Reading an antibody interface on a ferredoxin subunit

This site asks a binder to cover exposed nonpolar side chains on beta strands while also accommodating charged residues and the polar backbone of nearby loops. The target is a nitrite reductase/ring-hydroxylating ferredoxin subunit from Saccharopolyspora, and the binder is an antibody Fv. All structures and outcomes here are computed predictions, and none has been confirmed by experiment.

Target: MVSSEVHPPAESWVEVPGVSDLAQGEIVTTRVAGEFIAVCNADGVVRAFRDECPQCALPIGGGRLLGELLWCAGCVEPFDVPAGGVGRKRARLRLTARSLTVSGGTARIALSA

Starting design: VH: EVQLVESGGGLVQPGGSLRLSCAASGFTFSSFAMNWVRQAPGKGLEWVSWIDQKGIIIYYADSVKGRFTISRDNAKNSLSLQMNSLRDEDTAVYYCARELIIDRHVGLDVWGQGTTVTVSS VL: DIQMTQSPSSVSASVGDRVTITCRASQGISKSLAWYQQKPGKAPKFLIYAASSLQSGVPSRFSGSGSGTDFTLTISSLQPEDFATYYCLQGRSFPQTFGGGTKVEIK

Structure prediction before any mutation:
């Protein structure tokens, strides 16, 4: 279990069916409680982020995922997915991570990181 | 011309099954998330299900969860709704509808003409 | 889940009248509200997105306003082709939810 759960937070976790089947190199986008979320599988590391580049504001889910790096389509900043979305060229930039847990083949995402 | 055409409606007994289809044309089908929306006779619109562009993320209304299965075949430009364990309250016109997102705001911009499902003993 | 409460359920009006329809969300949805027009036997027609932005080809007598929980669709001077049922939709959060509809009828 990759959960950050400390107690049963009934109101903060939203089921996102199908995310557990996300293949390496895939990016999908969805809405969780009204927020657009990009979910990506970077070489077996599955992470969720707010679907927004912190530099240029474009949806990050429209970028390219190459190995562990998610490249913004606008500013071409490569974000390190396993490292929580830190910019590789500009370490001051960081994607806004969202907590993701997979239990029993079902993925859940929370907006409170 | 952007078009959606539903088919597969009919008369079925309670507990039965039907499979609805939606044929898409005039746009790049794989670029759009898709919805099923239904309308019972004399009633309002009810959202039924949503599927993302790749068919990976799926949501259902609570009233159909576990009984209905949405799917898509992007090679055939088709959306499907498998309906099992049908109930009287599933009687409705079923529409497929294309999702459009403008500046992070959602709309259902293209609708089919609908196909009628009648569940009666 | 977000409940959408639409009022009135029906309104009788004459050509030329100003008609106001309201939608209330049980939780804040910012400006993420759409309006639809439906005539008998037809599929709904997309009118307004983002609470106030008119779709291409929608007459300027239609206008929308609101943010948060309270939203309004206004037809400034009702025309014969505007007699229909109107629905709001929030699609920001799943499950997506429609209002109950407002039928605009000939007085």
């Amino acid at each position: 279990m990759v959960s950050s759960e400390v107690h049963p937070p009934a109101e903060s976790w939203v089921e996102v069916p199908g995310v557990s089947d996300l293949a390496q190199g895939e990016i999908v986008t969805t809405r969780v409680a009204g927020e657009f979320i990009a979910v990506c599988n970077a070489d077996g590391v599955v992470r969720a982020f707010r679907d927004e580049c912190p530099q240029c504001a474009l949806p990050i889910g429209g970028g390219r995922l190459l190995g562990e790096l998610l490249w913004c389509a606008g500013c071409v900043e490569p974000f390190d997915v396993p490292a929580g979305g830190v910019g590789r060229k500009r370490a001051r930039l960081r994607l806004t991570a969202r907590s993701l847990t997979v239990s029993g083949g079902t993925a859940r995402i929370a907006l409170s990181a | 011309e952007v078009q959606l055409v539903e088919s597969g409606g009919g008369l079925v007994q309670p507990g039965g099954s039907l499979r609805l289809s939606c044929a898409a044309s005039g746009f790049t089908f794989s670029s759009f998330a898709m919805n099923w929306v239904r309308q019972a006779p004399g009633k309002g619109l009810e959202w039924v299900s949503w599927i993302d562009q790749k068919g990976i993320i799926i949501y259902y209304a609570d009233s159909v969860k576990g009984r209905f299965t949405i799917s898509r075949d992007n090679a055939k430009n088709s959306l499907s709704l498998q309906m099992n364990s049908l109930r009287d309250e599933d009687t409705a016109v079923y529409y497929c509808a294309r999702e459009l997102i403008i500046d992070r705001h959602v709309g259902l911009d293209v609708w089919g003409q609908g196909t009628t499902v009648t569940v009666s003993s | 889940d977000i409940q959408m409460t639409q009022s009135p359920s029906s309104v009788s009006a004459s050509v030329g009248d100003r008609v106001t329809i309201t939608c209330r969300a049980s939780q804040g949805i910012s400006k993420s509200l759409a309006w639809y027009q439906q005539k008998p036997g037809k599929a709904p027609k997309f009118l307004i997105y983002a609470a106030s932005s008119l779709q291409s080809g929608v007459p300027s007598r239609f206008s929308g306003s609101g943010s948060g929980t309270d939203f309004t669709l206004t037809i400034s001077s009702l025309q014969p082709e505007d007699f229909a049922t109107y629905y709001c939709l929030q699609g920001r959060s799943f499950p997506q939810t429609f209002g109950g509809g407002t039928k605009v009828e000939i007085k």

Residues are numbered sequentially along each chain. Each mutant is made from and compared with the working design, the best so far.

Q: What does heavy-chain Glu99Tyr do in CDR-H3?

A: It ranks far worse. Heavy-chain Glu99 forms a salt bridge with target Arg31. Tyrosine is bulkier and has no charge to offer that arginine, which may be why the mutant cannot be placed reliably on the target.

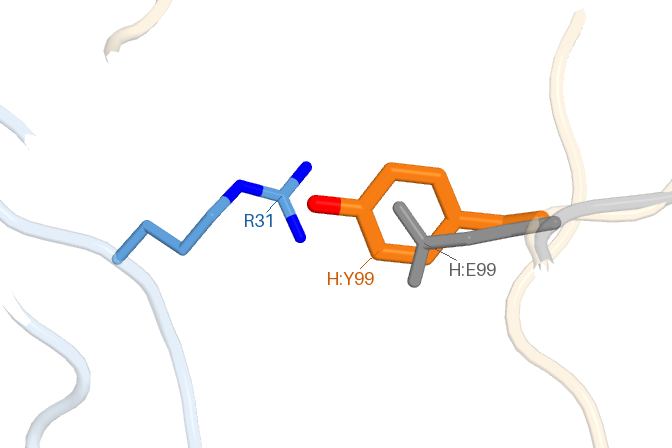
Heavy-chain Glu99Tyr is overlaid on the earlier pose near target Arg31, with the old side chain gray, the new one orange and the target blue. In every panel, a dashed line is a polar contact in that particular model; the text follows the consensus of the predictions, so the two can differ.

Q: How do heavy-chain Ile57Val and light-chain Arg92Phe fare together?

A: Predicted affinity falls sharply. Heavy-chain Ile57, in CDR-H2, rests against target Val16, Val19, Val28 and Thr30, while light-chain Arg92, in CDR-L3, hydrogen-bonds to the backbone of target Gly34. Valine may underfill the nonpolar patch, but the new pose is uncertain and neither mutation can be blamed alone.

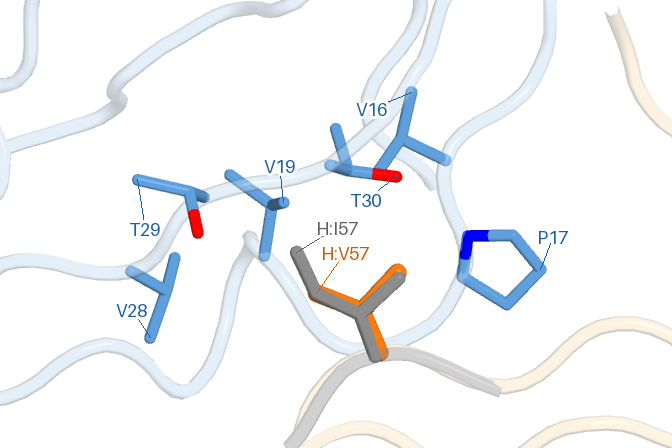
Heavy-chain Ile57Val is overlaid on the earlier pose near target Val16, Val19, Val28 and Thr30.

Q: What follows from light-chain Gln96Phe in CDR-L3?

A: The calculation strongly disfavors it and finds no dependable pose. The glutamine only grazes target Arg31, but a rigid nonpolar ring may crowd that arginine or deprive it of a polar neighbor.

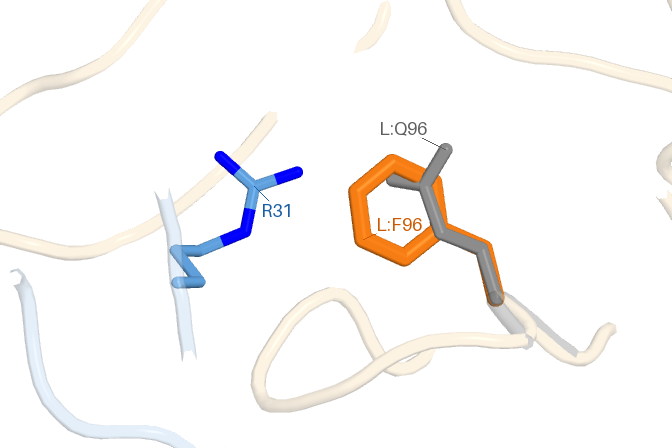
Light-chain Gln96Phe is overlaid on the earlier pose near target Arg31.

Q: How does heavy-chain Glu99Gln compare?

A: Predicted binding is greatly reduced, and the pose is unresolved. Glutamine has nearly the shape of glutamate but cannot form a salt bridge with target Arg31, suggesting that the charge itself matters.

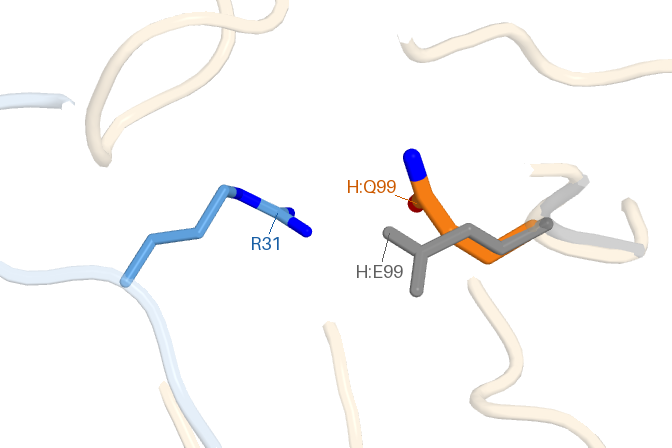
Heavy-chain Glu99Gln is overlaid on the earlier pose near target Arg31.

Q: What happens with heavy-chain Arg104Lys in CDR-H3?

A: It ranks far worse, with no trustworthy placement. The arginine lies against target Phe36 and hydrogen-bonds to the backbone of target Asp51. Lysine keeps the charge, so the flat guanidinium group, with its reach and multiple donors, is probably what it lacks.

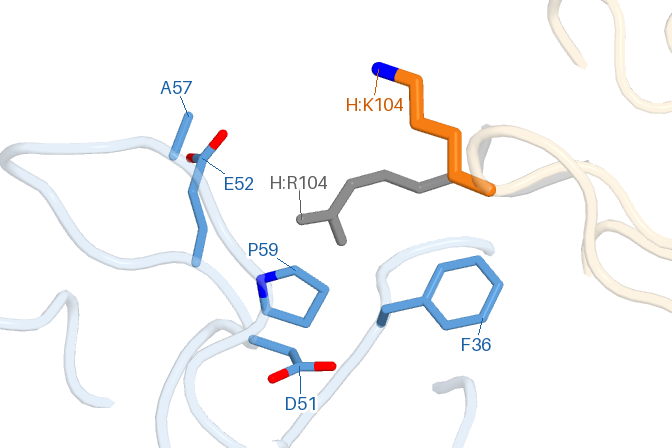
Heavy-chain Arg104Lys is overlaid on the earlier pose near target Phe36, Asp51 and Glu52.

Q: What comes of pairing heavy-chain Asp52Glu with light-chain Ser93Asp?

A: The pair ranks better, and both enter the working design. In CDR-H2, the longer glutamate settles against target Val28, which aspartate hardly reaches. In CDR-L3, the new aspartate gives up serine's hydrogen bond to the backbone of target Gly34 and only brushes that loop. Elsewhere, light-chain Arg92 gains packing and a hydrogen bond at target Ala33, and heavy-chain Trp50 meets target Thr30 as heavy-chain Tyr59 loses its bond there. The credit cannot be divided between the mutations.

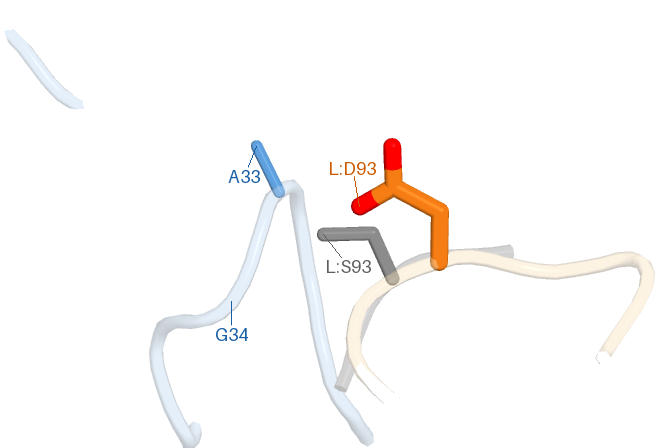
Light-chain Ser93Asp is shown beside target Ala33 and Gly34.

Q: What does heavy-chain Ile56Val do in CDR-H2?

A: Predicted affinity rises, and valine is carried forward. Both side chains touch target Leu22 and Val28, so the local contacts do not explain the gain. Farther away, heavy-chain Arg104 acquires a hydrogen bond to the backbone of target Ala57, which may contribute.

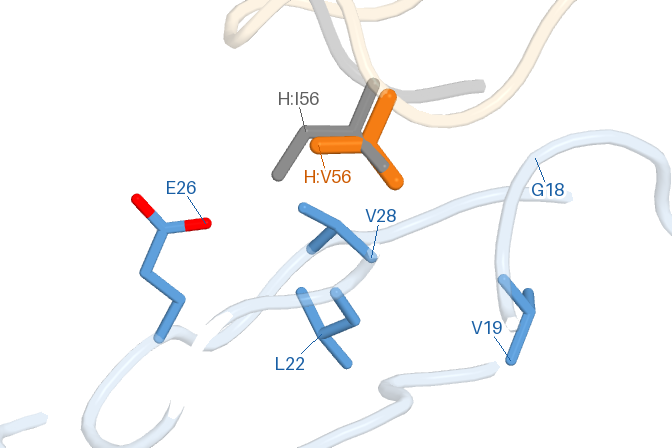
Heavy-chain Ile56Val is shown with target Val19, Leu22 and Val28.

Q: How does heavy-chain Lys54Asn fare in the same loop?

A: It is predicted to bind far more weakly and has no reliable pose. Lysine lies along target Val28 and hydrogen-bonds to the backbone of target Ile27. Asparagine is probably too short to do both.

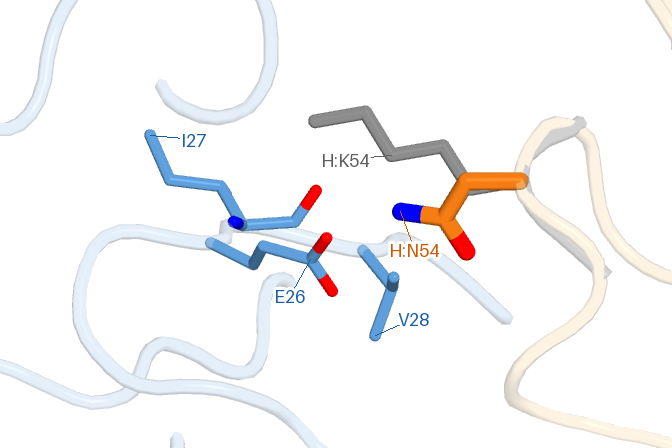
Heavy-chain Lys54Asn is overlaid on the earlier pose near target Glu26, Ile27 and Val28.

Q: What is the effect of heavy-chain Val56Phe?

A: It ranks far worse. The ring keeps valine's contacts with target Leu22 and Val28 and also reaches target Asp21 and Glu26, acidic neighbors that may suit it poorly. Two hydrogen bonds disappear: one joining the backbones of heavy-chain Ile58 and target Pro17, and one from heavy-chain Tyr59 to the backbone of target Glu15.

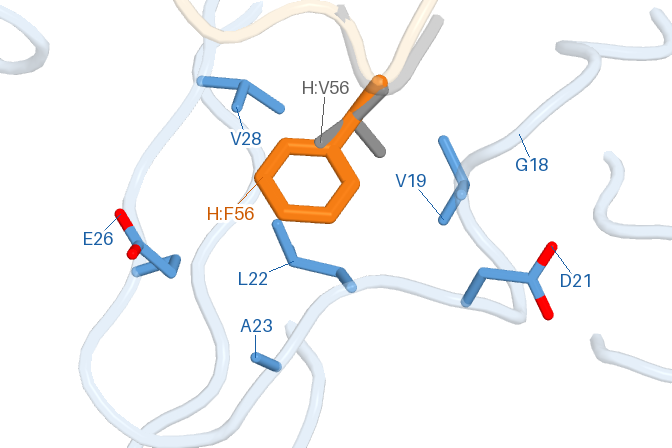
Heavy-chain Val56Phe is shown with target Asp21, Leu22, Glu26 and Val28.

Q: What happens with light-chain Asp93Ile?

A: Predicted binding is greatly reduced. Aspartate skims target Ala33 and Gly34, whereas isoleucine skims target Arg31 in a shifted pose. Light-chain Arg92 gains contacts with target Arg31 and Phe36, but the heavy chain loses its hydrogen bonds to target Pro17 and Glu15, along with the salt bridge from its Arg104 to target Glu52. A nonpolar residue here may encourage a poorer overall fit.

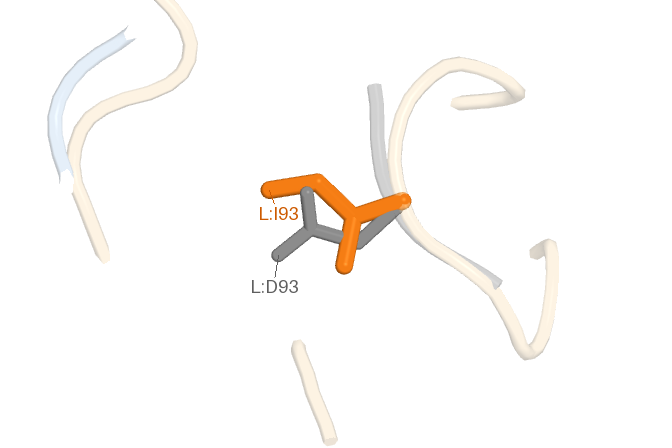
Light-chain Asp93Ile is shown with the old binder overlaid on the new pose and no target residue near enough to draw.

Q: How does heavy-chain Glu99Lys compare?

A: It is strongly disfavored by the calculation, which leaves the pose uncertain. A positive charge replaces the salt-bridge partner of target Arg31 and probably repels it. Like tyrosine and glutamine, lysine points to a need for the carboxylate.

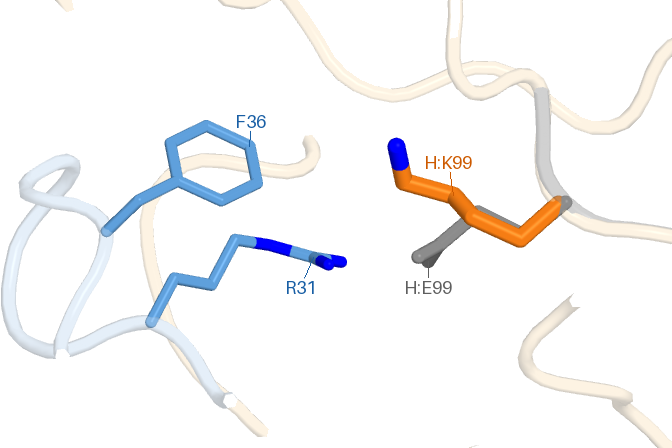
Heavy-chain Glu99Lys is overlaid on the earlier pose near target Arg31 and Phe36.

Q: What do heavy-chain Glu52Leu and Arg104Pro do together?

A: Predicted affinity falls steeply, and no convincing pose emerges. Heavy-chain Glu52 contacts target Val28, while heavy-chain Arg104 engages target Phe36, Glu52 and Ala57. Proline cannot supply the salt bridge and may distort CDR-H3, though its effect is inseparable from that of leucine.

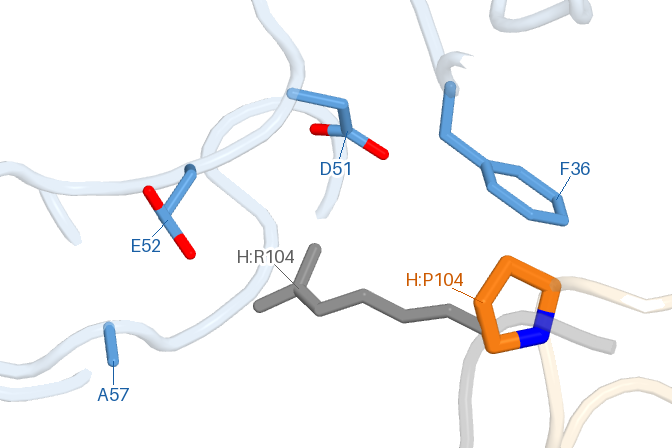
Heavy-chain Arg104Pro is overlaid on the earlier pose near target Phe36, Glu52 and Ala57.

Q: What follows from heavy-chain Tyr59Phe in CDR-H2?

A: The mutant ranks far worse and cannot be positioned with confidence. Tyrosine rests on target Pro17 and hydrogen-bonds to the backbone of target Glu15. Only the hydroxyl is removed, so its polar interactions appear important.

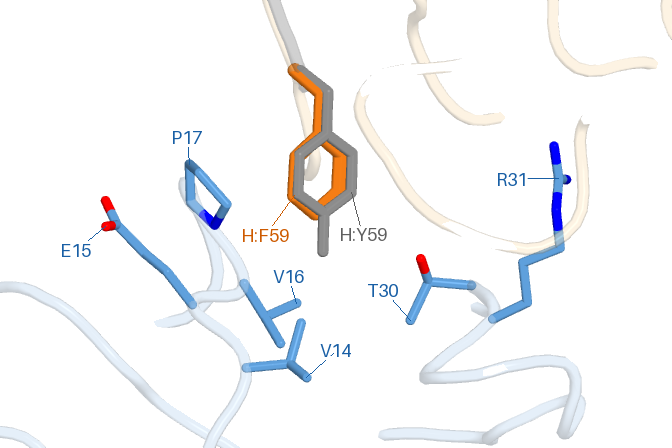
Heavy-chain Tyr59Phe is overlaid on the earlier pose near target Glu15, Pro17 and Thr30.

Q: How does heavy-chain Val56Tyr fare?

A: Predicted binding is about unchanged, and the working design keeps valine. Like phenylalanine, tyrosine adds target Asp21 and Glu26 to valine's contacts and costs the backbone bond to target Pro17, but here the bond to target Glu15 is not lost. Its hydroxyl may suit the acidic edge better, since bulk alone cannot explain the difference between the rings.

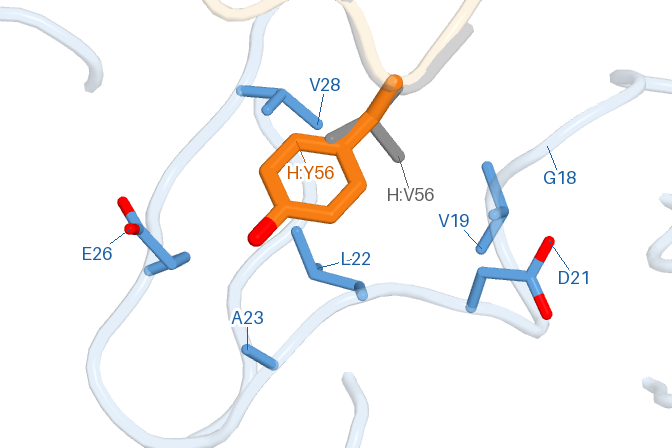
Heavy-chain Val56Tyr is shown with target Asp21, Leu22, Glu26 and Val28.

Q: What is the effect of light-chain Arg92Tyr?

A: It is predicted to bind more tightly and is kept. Tyrosine preserves arginine's hydrogen bonds to the backbone of target Ala33 and Gly34, and extends the packing from the first residue to both. Light-chain Asp93 gains a bond to the backbone of target Ala33, while heavy-chain Ile58 loses its bond to target Pro17. A flat ring may fit well over these small residues. The earlier phenylalanine here came with heavy-chain Ile57Val, so the hydroxyl's role remains open.

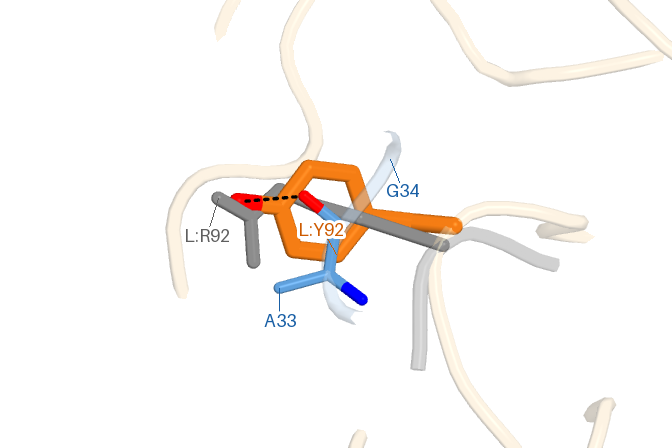
Light-chain Arg92Tyr is shown beside target Ala33 and Gly34.

The best design overall carries heavy-chain Asp52Glu and Ile56Val with light-chain Arg92Tyr and Ser93Asp. It ranks far better than the start, and its interface is predicted with confidence.

Final design: VH: EVQLVESGGGLVQPGGSLRLSCAASGFTFSSFAMNWVRQAPGKGLEWVSWIEQKGVIIYYADSVKGRFTISRDNAKNSLSLQMNSLRDEDTAVYYCARELIIDRHVGLDVWGQGTTVTVSS VL: DIQMTQSPSSVSASVGDRVTITCRASQGISKSLAWYQQKPGKAPKFLIYAASSLQSGVPSRFSGSGSGTDFTLTISSLQPEDFATYYCLQGYDFPQTFGGGTKVEIK

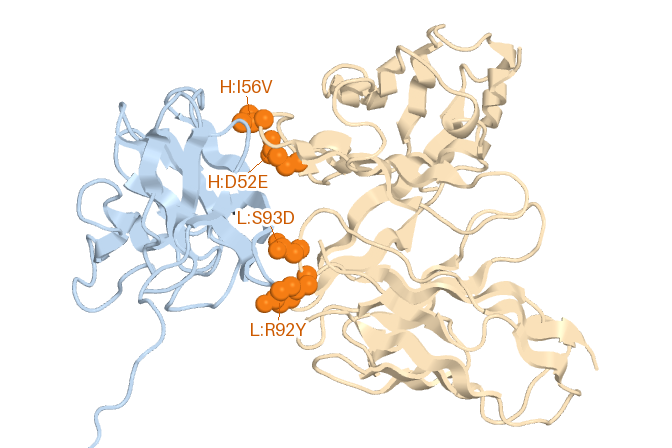
The final complex shows the target in pale blue and the binder in pale orange, with side chains that differ from the start as orange spheres.

The predictions favor two charged anchors: heavy-chain Glu99 facing target Arg31, and heavy-chain Arg104 against target Phe36 and Glu52. Light-chain Gln96 adds a hydrogen bond to target Arg31. Around target Val28, the favored heavy chain presents long Glu52 and Lys54 side chains beside aliphatic Val56 and Ile57, with Tyr59 on target Pro17. At the target's Ala33 and Gly34 loop, the favored light chain offers aromatic Tyr92 and polar Asp93. The preferences at heavy-chain positions 52 and 57 rest only on paired mutations.

The predictions disfavor neutralizing or reversing heavy-chain Glu99, replacing heavy-chain Arg104 even with lysine, shortening heavy-chain Lys54 to asparagine, and removing the hydroxyl of heavy-chain Tyr59. They also argue against phenylalanine at heavy-chain position 56 and bulky nonpolar residues at light-chain positions 93 and 96, where even a lightly touching side chain can matter greatly.